Reshaping a nanobody against a PhoP family regulator

The surface this nanobody covers is a patch of helices and adjoining loops, where positively charged side chains lie among aromatic and aliphatic ones. It belongs to the target, a PhoP family transcriptional regulator from Nocardioides, of which the sequence here may be a single domain.

Target sequence: MLKVQDVRLDPHERKVWRGDREIRLSRKEFDLLHALMARAGLVVTRAELMEDVWDTTFWTSSKTIDVHLGWLRRKLDDDPRKPRLITTLRGHGLRFETSAETT

Starting nanobody: QVQLQESGGGLVQAGGSLRLSCAASGSISSILEEDWDRQAPGKQRELVATIILGVEAGYADSVKGRFTISRDNAKNTVYLQMNSLKPEDTAVYYCNADIEDRGGYYYDYWGQGTQVTVSS

Modelled complex:
Amino acid sequence: MLKVQDVRLDPHERKVWRGDREIRLSRKEFDLLHALMARAGLVVTRAELMEDVWDTTFWTSSKTIDVHLGWLRRKLDDDPRKPRLITTLRGHGLRFETSAETT
Amino acid sequence: QVQLQESGGGLVQAGGSLRLSCAASGSISSILEEDWDRQAPGKQRELVATIILGVEAGYADSVKGRFTISRDNAKNTVYLQMNSLKPEDTAVYYCNADIEDRGGYYYDYWGQGTQVTVSS
């Protein structure tokens, strides 16, 4: 069981909660969230995410991450313009924030 | 509701070719990503090929150069062209897709699988 802020993730049951509310995620949304939360507070590069979630390092782009991140943020109620959970660091990667106060 | 249906599996000799199809139907607003996974007996399911927004394709190292994913946007159908087939390609092949339905709900959908058997 991973817990960062009010998000809990069970990797065995593949279940996620925001506070007390269970959130239904697609396979790719779950795997993306799991990869970020396992490394909470650290920048995870797009190459690392492609390898971990899509099992490949030879994609022509990492645009699939942005597609699924957009839906993941909507389901978690995380505003992409003022994110409290997942921050995009342009040119570097993504970070799951350990505190909502870091925006 | 959304449904995925695979077809095109079968028995083929090593070095041969097959083309798998996966037709998506139902209340679809958009399709974001379509994948082919496979699971051989006693092995974990693995991603074989993916196509993102109908244009960007990716492949597992084990199939790169032999398999091609493509789609027909008008039919909401994705294809996996499998050439130079090897006995190690024997598996159940599953299509799955990440789909936004017309009610605004977004989730992944899976077909039931189609058997591909490659004899030596």
């Amino acid at each position: 069981m991973l817990k960062v802020q009010d998000v809990r993730l069970d990797p065995h049951e593949r279940k996620v909660w925001r506070g007390d509310r269970e959130i239904r995620l697609s396979r790719k949304e779950f795997d993306l969230l799991h990869a970020l939360m396992a490394r909470a507070g650290l920048v995870v590069t797009r190459a690392e995410l492609m390898e971990d979630v899509w099992d490949t390092t030879f994609w022509t782009s990492s645009k699939t991450i942005d597609v699924h991140l957009g839906w993941l943020r909507r389901k978690l109620d995380d505003d992409p313009r003022k994110p409290r959970l997942i921050t995009t660091l342009r040119g570097h990667g993504l970070r799951f924030e350990t505190s909502a106060e870091t925006t | 509701q959304v449904q995925l249906q695979e077809s095109g599996g079968g028995l083929v000799q090593a070095g041969g070719s097959l083309r798998l199809s996966c037709a998506a139907s139902g209340s679809i607003s958009s399709i974001l990503e379509e994948d082919w996974d496979r699971q051989a007996p006693g092995k974990q399911r693995e991603l074989v090929a993916t196509i993102i927004l109908g244009v960007e394709a990716g492949y597992a190292d084990s199939v790169k150069g032999r398999f091609t994913i493509s789609r027909d946007n008008a039919k909401n159908t994705v294809y996996l062209q499998m050439n130079s087939l090897k006995p190690e390609d024997t598996a159940v092949y599953y299509c799955n897709a990440d789909i936004e339905d017309r009610g605004g709900y977004y989730y992944d959908y899976w077909g039931q699988g189609t058997q591909v058997t490659v004899s030596s």

All structures and outcomes here come from computer prediction, and none has been checked by experiment. Residues are numbered sequentially along each chain, without an antibody numbering scheme. Each mutant is made from the best design so far, the incumbent, and compared with it. Changes are always in the binder, in its framework or its three binding loops, CDR1 to CDR3.

1. Problem: What happens with Asp35 to Ser in CDR1 and Tyr107 to Met in CDR3? Solution: Predicted affinity falls sharply, and the starting design stays. Asp35 forms salt bridges with the target's Arg27 and Lys28, while Tyr107 lies against its Arg24, Leu25 and Ser26. The mutant cannot be placed reliably on the target. Losing a negative charge beside two positive ones is a plausible cause, but the lost ring may also matter.

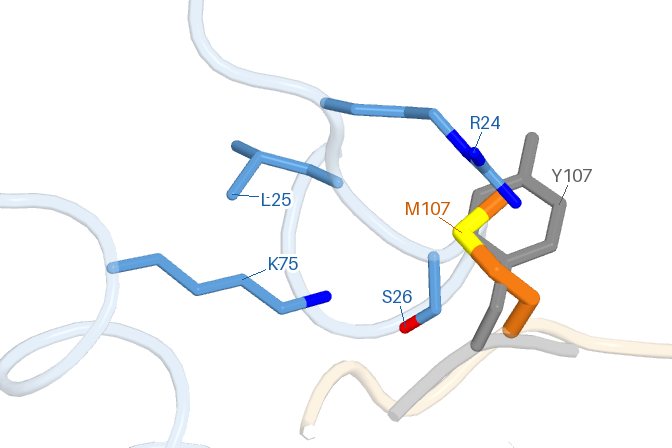
Tyr107 to Met near the target's Arg24, Leu25, Ser26 and Lys75, with the old side chain gray, the new one orange and target residues blue. Here and below, any dashes link polar atoms that lie close in one sampled model; a bond that most other predictions lack is treated as absent in the text.

2. Problem: How does Gly58 to Ile in CDR2 fare? Solution: It is computed to be favorable, and the mutant becomes the incumbent. Glycine only grazes the target's Trp59, whereas isoleucine settles against its Met50, Trp54, Thr56 and Thr64. The binder's Thr50 also reaches Trp54, and its Asp61 gains a backbone hydrogen bond with the target's Asp55. The branched hydrocarbon probably covers a largely nonpolar patch that glycine leaves unused.

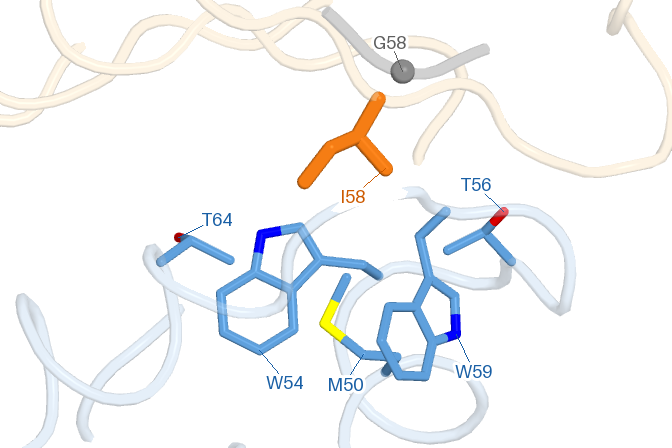
Gly58 to Ile with the target's Met50, Trp54, Thr56, Trp59 and Thr64.

3. Problem: What follows from Tyr106 to Ser and Tyr107 to Pro, neighbors in CDR3? Solution: The calculation strongly disfavors the pair. In the incumbent, Tyr106 rests on the target's Trp71 and makes a backbone hydrogen bond to its Lys75, while Tyr107 meets Arg24 and Lys75. Serine keeps only glancing contacts, and proline has no lasting ones. The loop loses broad ring surfaces, and proline may also constrain its backbone, so the cost cannot be assigned to either change.

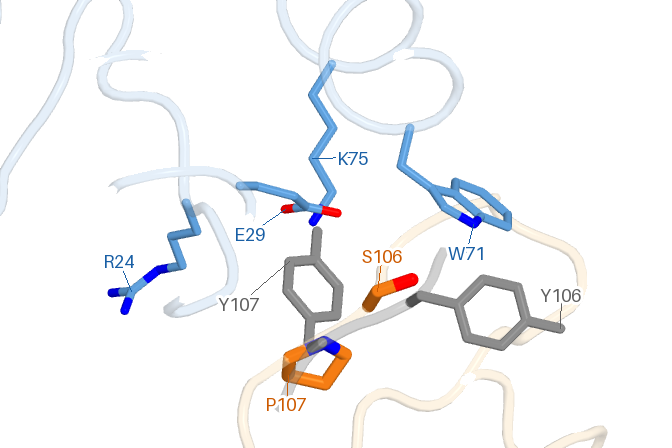
Tyr106 to Ser and Tyr107 to Pro with the target's Arg24, Glu29, Trp71 and Lys75.

4. Problem: What about Ile58 to Phe in CDR2, together with Tyr107 to Pro? Solution: This is computed to be highly unfavorable. No dependable binding arrangement emerges to replace the contacts of Ile58 with the target's Met50 and Trp54, or of Tyr107 with its Arg24 and Lys75. A rigid ring may fit poorly where isoleucine sits, but Pro107 also appears in the previous mutant and could account for the loss.

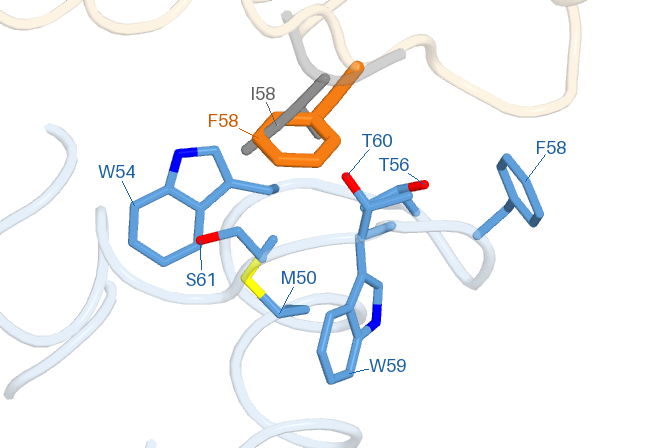
Ile58 to Phe with the target's Met50, Trp54, Thr56, Phe58 and Trp59.

5. Problem: What does Asp35 to Glu do on its own? Solution: Predicted affinity falls, so Asp35 stays. Glutamate still pairs with the target's Arg27 and Lys28, but the binder's Glu33 loses its own salt bridge to Lys28. Farther away, the binder's Asp61 lets go of the target's Asp55 and Thr56. The extra methylene appears to disturb an arrangement in which neighboring acids share one lysine, even though the charge is unchanged.

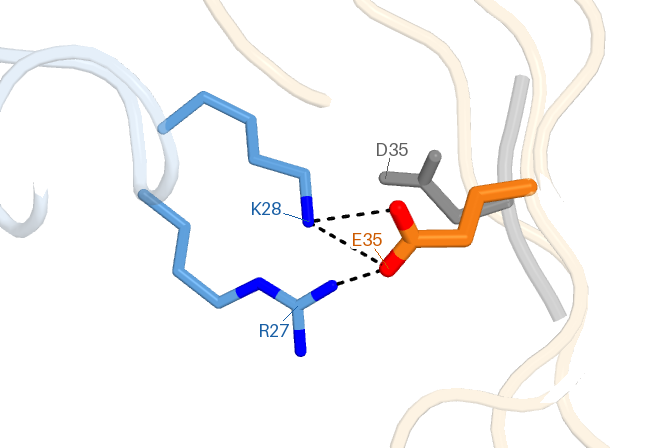
Asp35 to Glu with the target's Arg27 and Lys28.

6. Problem: How do Ile58 to Pro and Tyr106 to Ser fare together? Solution: They are disfavored by a wide margin in the calculation. Proline retains the target's Met50 and Thr56 but gives up Trp54 and Thr64. Ser106 this time touches the target's Trp71 and hydrogen bonds to its Glu29 and Lys75. Those polar contacts apparently do not make up for smaller side chains at both sites, though the share of each change is unknown.

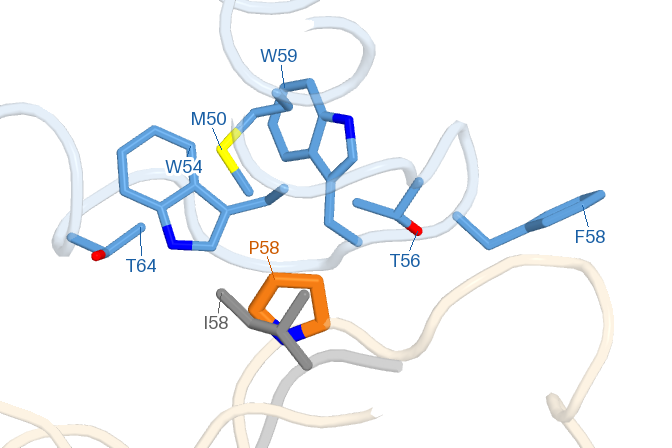
Ile58 to Pro with the target's Met50, Trp54, Thr56 and Thr64.

7. Problem: What is the effect of Glu33 to Leu in CDR1 with Asp108 to Asn in CDR3? Solution: Predicted affinity falls steeply. Glu33 normally forms a salt bridge with the target's Lys28 and hydrogen bonds with its Trp54, Thr64 and His68. Asp108 sits against the target's Ser26 and Arg27, bonding to the Arg27 backbone. The mutant's position on the target is left uncertain. Both changes remove negative charge facing a basic surface, and leucine's side chain cannot hydrogen bond, so either could contribute.

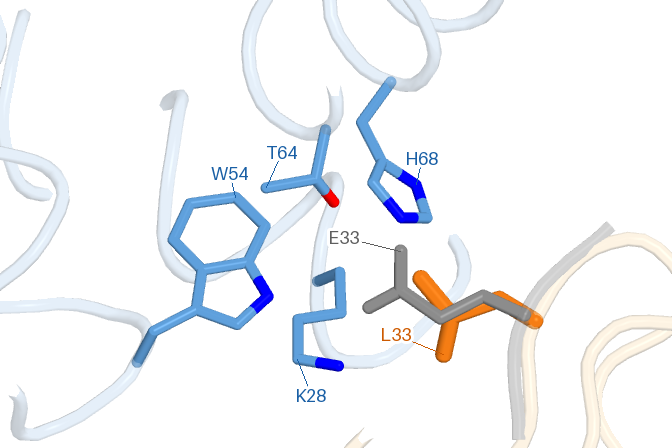
Glu33 to Leu, overlaid on the earlier design's pose, with the target's Lys28, Trp54, Thr64 and His68.

8. Problem: What comes of Ile58 to Ser with Tyr105 to Asp in CDR3? Solution: The pair is computed to be very unfavorable. Serine leaves the patch around the target's Met50 and Trp54 and merely brushes Thr60. Aspartate holds none of the tyrosine's contacts with the target's Trp71 and Lys75. The binder moves, and its Asp35 and Asp37 lose their salt bridges to the target's Arg27, although its Asp98 picks up Lys28. Shrinking two large side chains probably removes support that keeps the charges aligned.

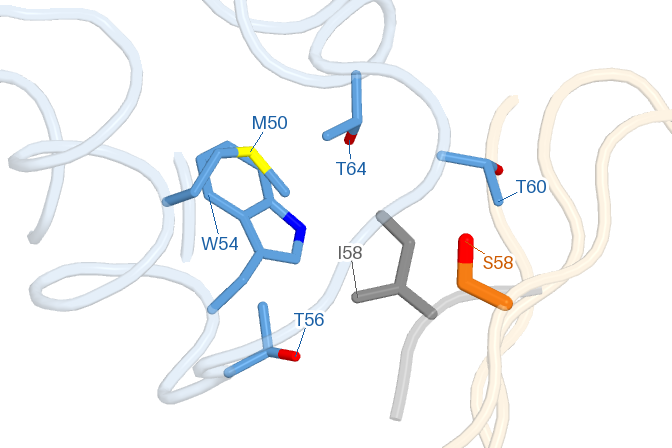
Ile58 to Ser with the target's Met50, Trp54, Thr56, Thr60 and Thr64.

9. Problem: How does Asp35 to Glu behave alongside Tyr105 to Leu? Solution: The calculation disfavors the combination. As before, Glu35 keeps its salt bridges while the binder's Glu33 loses the target's Lys28. Leucine finds no consistent partner where tyrosine meets the target's Trp71 and Lys75. Since Glu35 alone already lowers predicted affinity, this mutant does not show how much the missing ring costs.

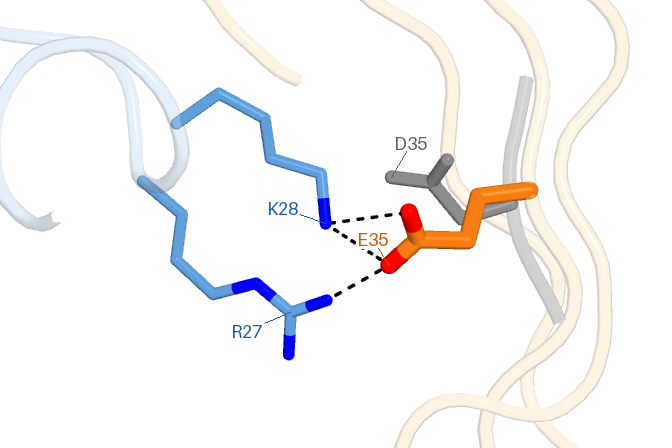
Asp35 to Glu with the target's Arg27 and Lys28.

10. Problem: What does Asp108 to Tyr do by itself? Solution: It brings a large fall in predicted affinity, and the model gives no trustworthy placement of the binder. Aspartate fits against the target's Ser26 and Arg27 and accepts a hydrogen bond from the Arg27 backbone. Tyrosine is bulky and uncharged. Taken with the earlier mutant carrying Asn108, this suggests that the site prefers a compact acid.

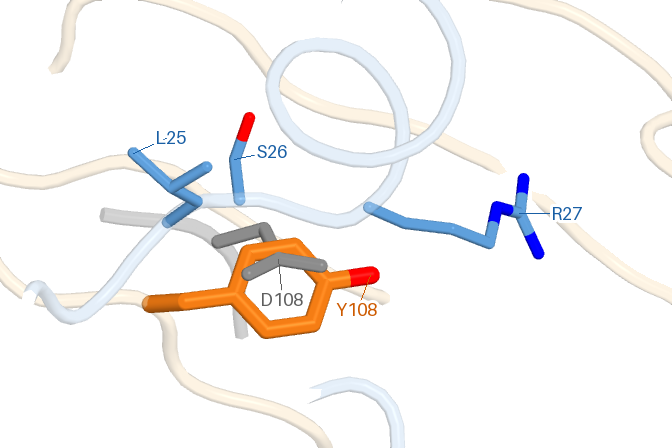
Asp108 to Tyr with the target's Leu25, Ser26 and Arg27.

11. Problem: What happens with Asp98 to Glu and Gly104 to Asp, both in CDR3? Solution: Predicted affinity rises, and both changes enter the incumbent. Asp98 only skims the target's Ser26, Lys28 and His68, but the longer glutamate hydrogen bonds to Ser26 and His68. Position 104 stays marginal to the target's Trp71. Meanwhile the binder's Glu33 loses its hydrogen bond to His68, and its Ile58 slips from the target's Met50 and Thr64. Glutamate's reach is the likelier explanation for the gain, though it is never tested alone.

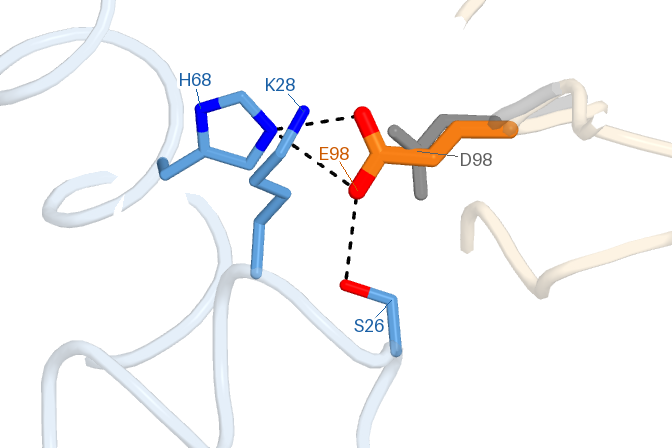
Asp98 to Glu with the target's Ser26, Lys28 and His68.

12. Problem: How does Tyr107 to Trp compare? Solution: It is computed to be roughly neutral, and Tyr107 is retained. Tryptophan keeps the contacts with the target's Arg24 and Lys75 and adds Leu25, while the binder's Glu98 sits less closely against the target's Ser26. Either ring seems able to lie along these long basic side chains, with no evident reward for extra size.

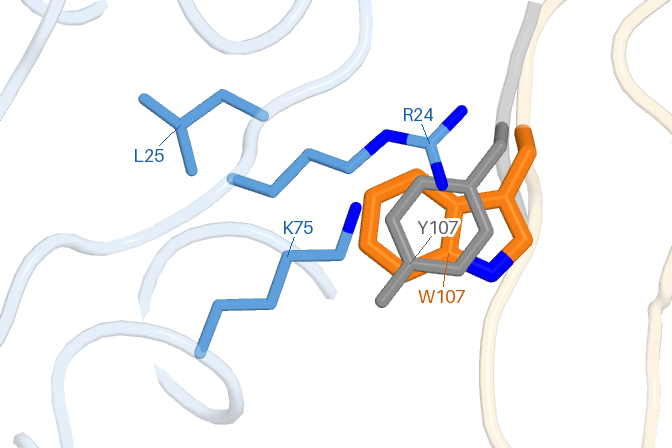
Tyr107 to Trp with the target's Arg24, Leu25 and Lys75.

13. Problem: What follows from Ile52 to Leu in CDR2 with Asp104 to Trp? Solution: The calculation favors this mutant, which takes over as incumbent. Isoleucine touches the target's Thr64, and leucine extends that contact to Lys63 and Val67. The binder's Ile58 also regains the target's Met50 and Thr64. Trp104, despite its size, remains at the fringe of the target's Trp71. Leucine branches farther from the backbone and may suit this helix better, but a contribution from Trp104 cannot be excluded.

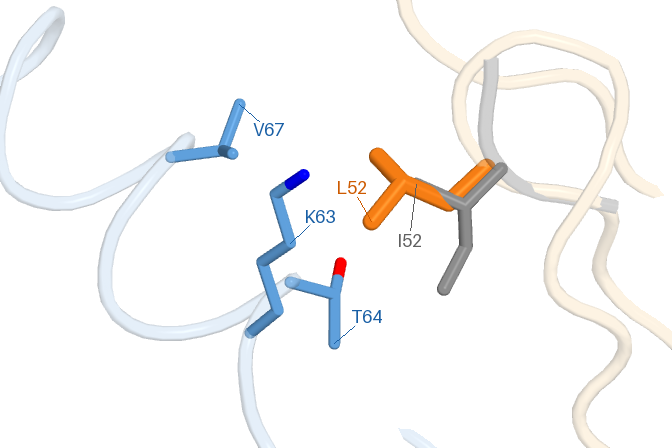
Ile52 to Leu with the target's Lys63, Thr64 and Val67.

14. Problem: What about Glu33 to Gly with Leu52 to Met? Solution: Together they are computed to be unfavorable. Glycine forfeits the salt bridge to the target's Lys28 and the hydrogen bonds to its Trp54 and Thr64. Methionine keeps the target's Thr64 and Val67 and trades Lys63 for His68. With that packing largely preserved, the missing carboxylate is the more likely cause, although the changes are not separated.

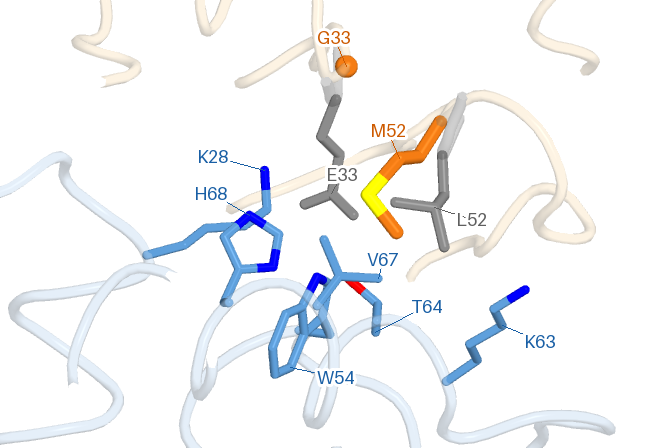
Leu52 to Met and Glu33 to Gly with the target's Lys28, Trp54, Lys63, Thr64, Val67 and His68.

15. Problem: What does Asp101 to Ser do in CDR3? Solution: Predicted affinity is essentially unchanged, and the incumbent stands. Aspartate makes only slight contact with the target's Arg24, and serine has no regular partner. Elsewhere the binder's Leu47 gains the target's Asp55, while its Tyr107 loses the target's Lys75. An acid that is merely near an arginine seems to contribute little.

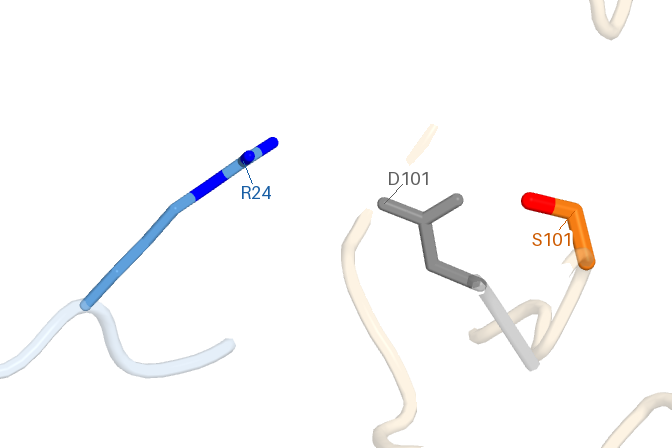
Asp101 to Ser with the target's Arg24.

16. Problem: How does Leu32 to Phe in CDR1 fare? Solution: It is disfavored by the calculation, so Leu32 stays. Leucine rests against the target's Val67, and phenylalanine spreads onto His68 and Trp71 as well. However, the binder's Leu52 loses the target's Lys63 and Val67, and its Ile58 loses Thr64. The ring appears to gain its contacts at the expense of CDR2.

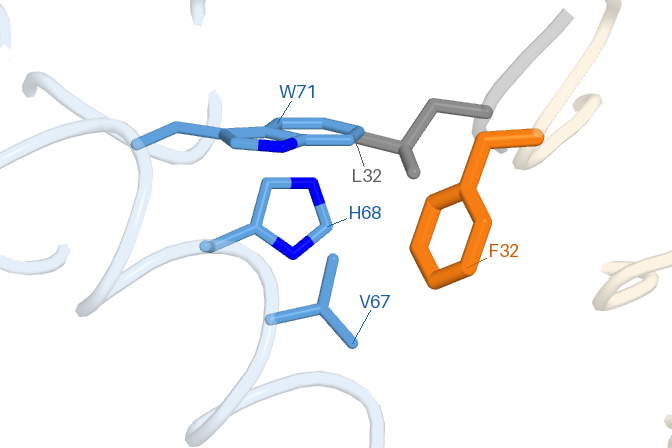
Leu32 to Phe with the target's Val67, His68 and Trp71.

The best design overall is mutant 13, which carries Ile52 to Leu, Gly58 to Ile, Asp98 to Glu and Gly104 to Trp. Its predicted affinity is far above that of the start, and its interface is modelled with confidence.

Final nanobody: QVQLQESGGGLVQAGGSLRLSCAASGSISSILEEDWDRQAPGKQRELVATILLGVEAIYADSVKGRFTISRDNAKNTVYLQMNSLKPEDTAVYYCNAEIEDRGWYYYDYWGQGTQVTVSS

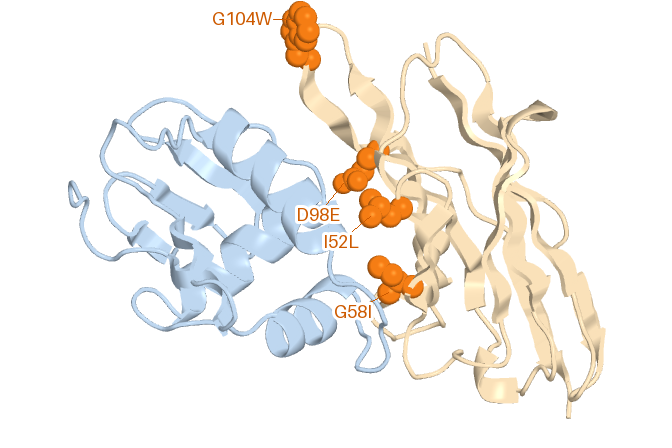
The whole final complex, with the target pale blue, the binder pale orange and side chains that differ from the start as orange spheres.

What does this target want from a binder? The predictions favor acids facing its Arg27 and Lys28, supplied by the binder's Glu33, Asp35, Asp37 and Asp108. Length matters as well as charge: aspartate is preferred at 35, while glutamate at 98 reaches the target's Ser26 and His68.

They also favor medium-sized aliphatic side chains. The clearest case is the binder's Ile58 against the target's Met50 and Trp54, joined by its Leu52 and Leu32 around the target's Val67. The leading designs keep tyrosines at binder positions 105 to 107, against the target's Trp71, Lys75 and Arg24, with tryptophan an even trade at 107. Binder positions 101 and 104 make little direct contact.

On this computed evidence, avoid bulky rings at binder positions 32 and 108, and be wary of removing salt-bridging acids or shrinking Ile58 and the CDR3 tyrosines, though those changes are seen only in pairs. Above all, the predictions favor side chains that add contacts while leaving their neighbors' contacts largely in place.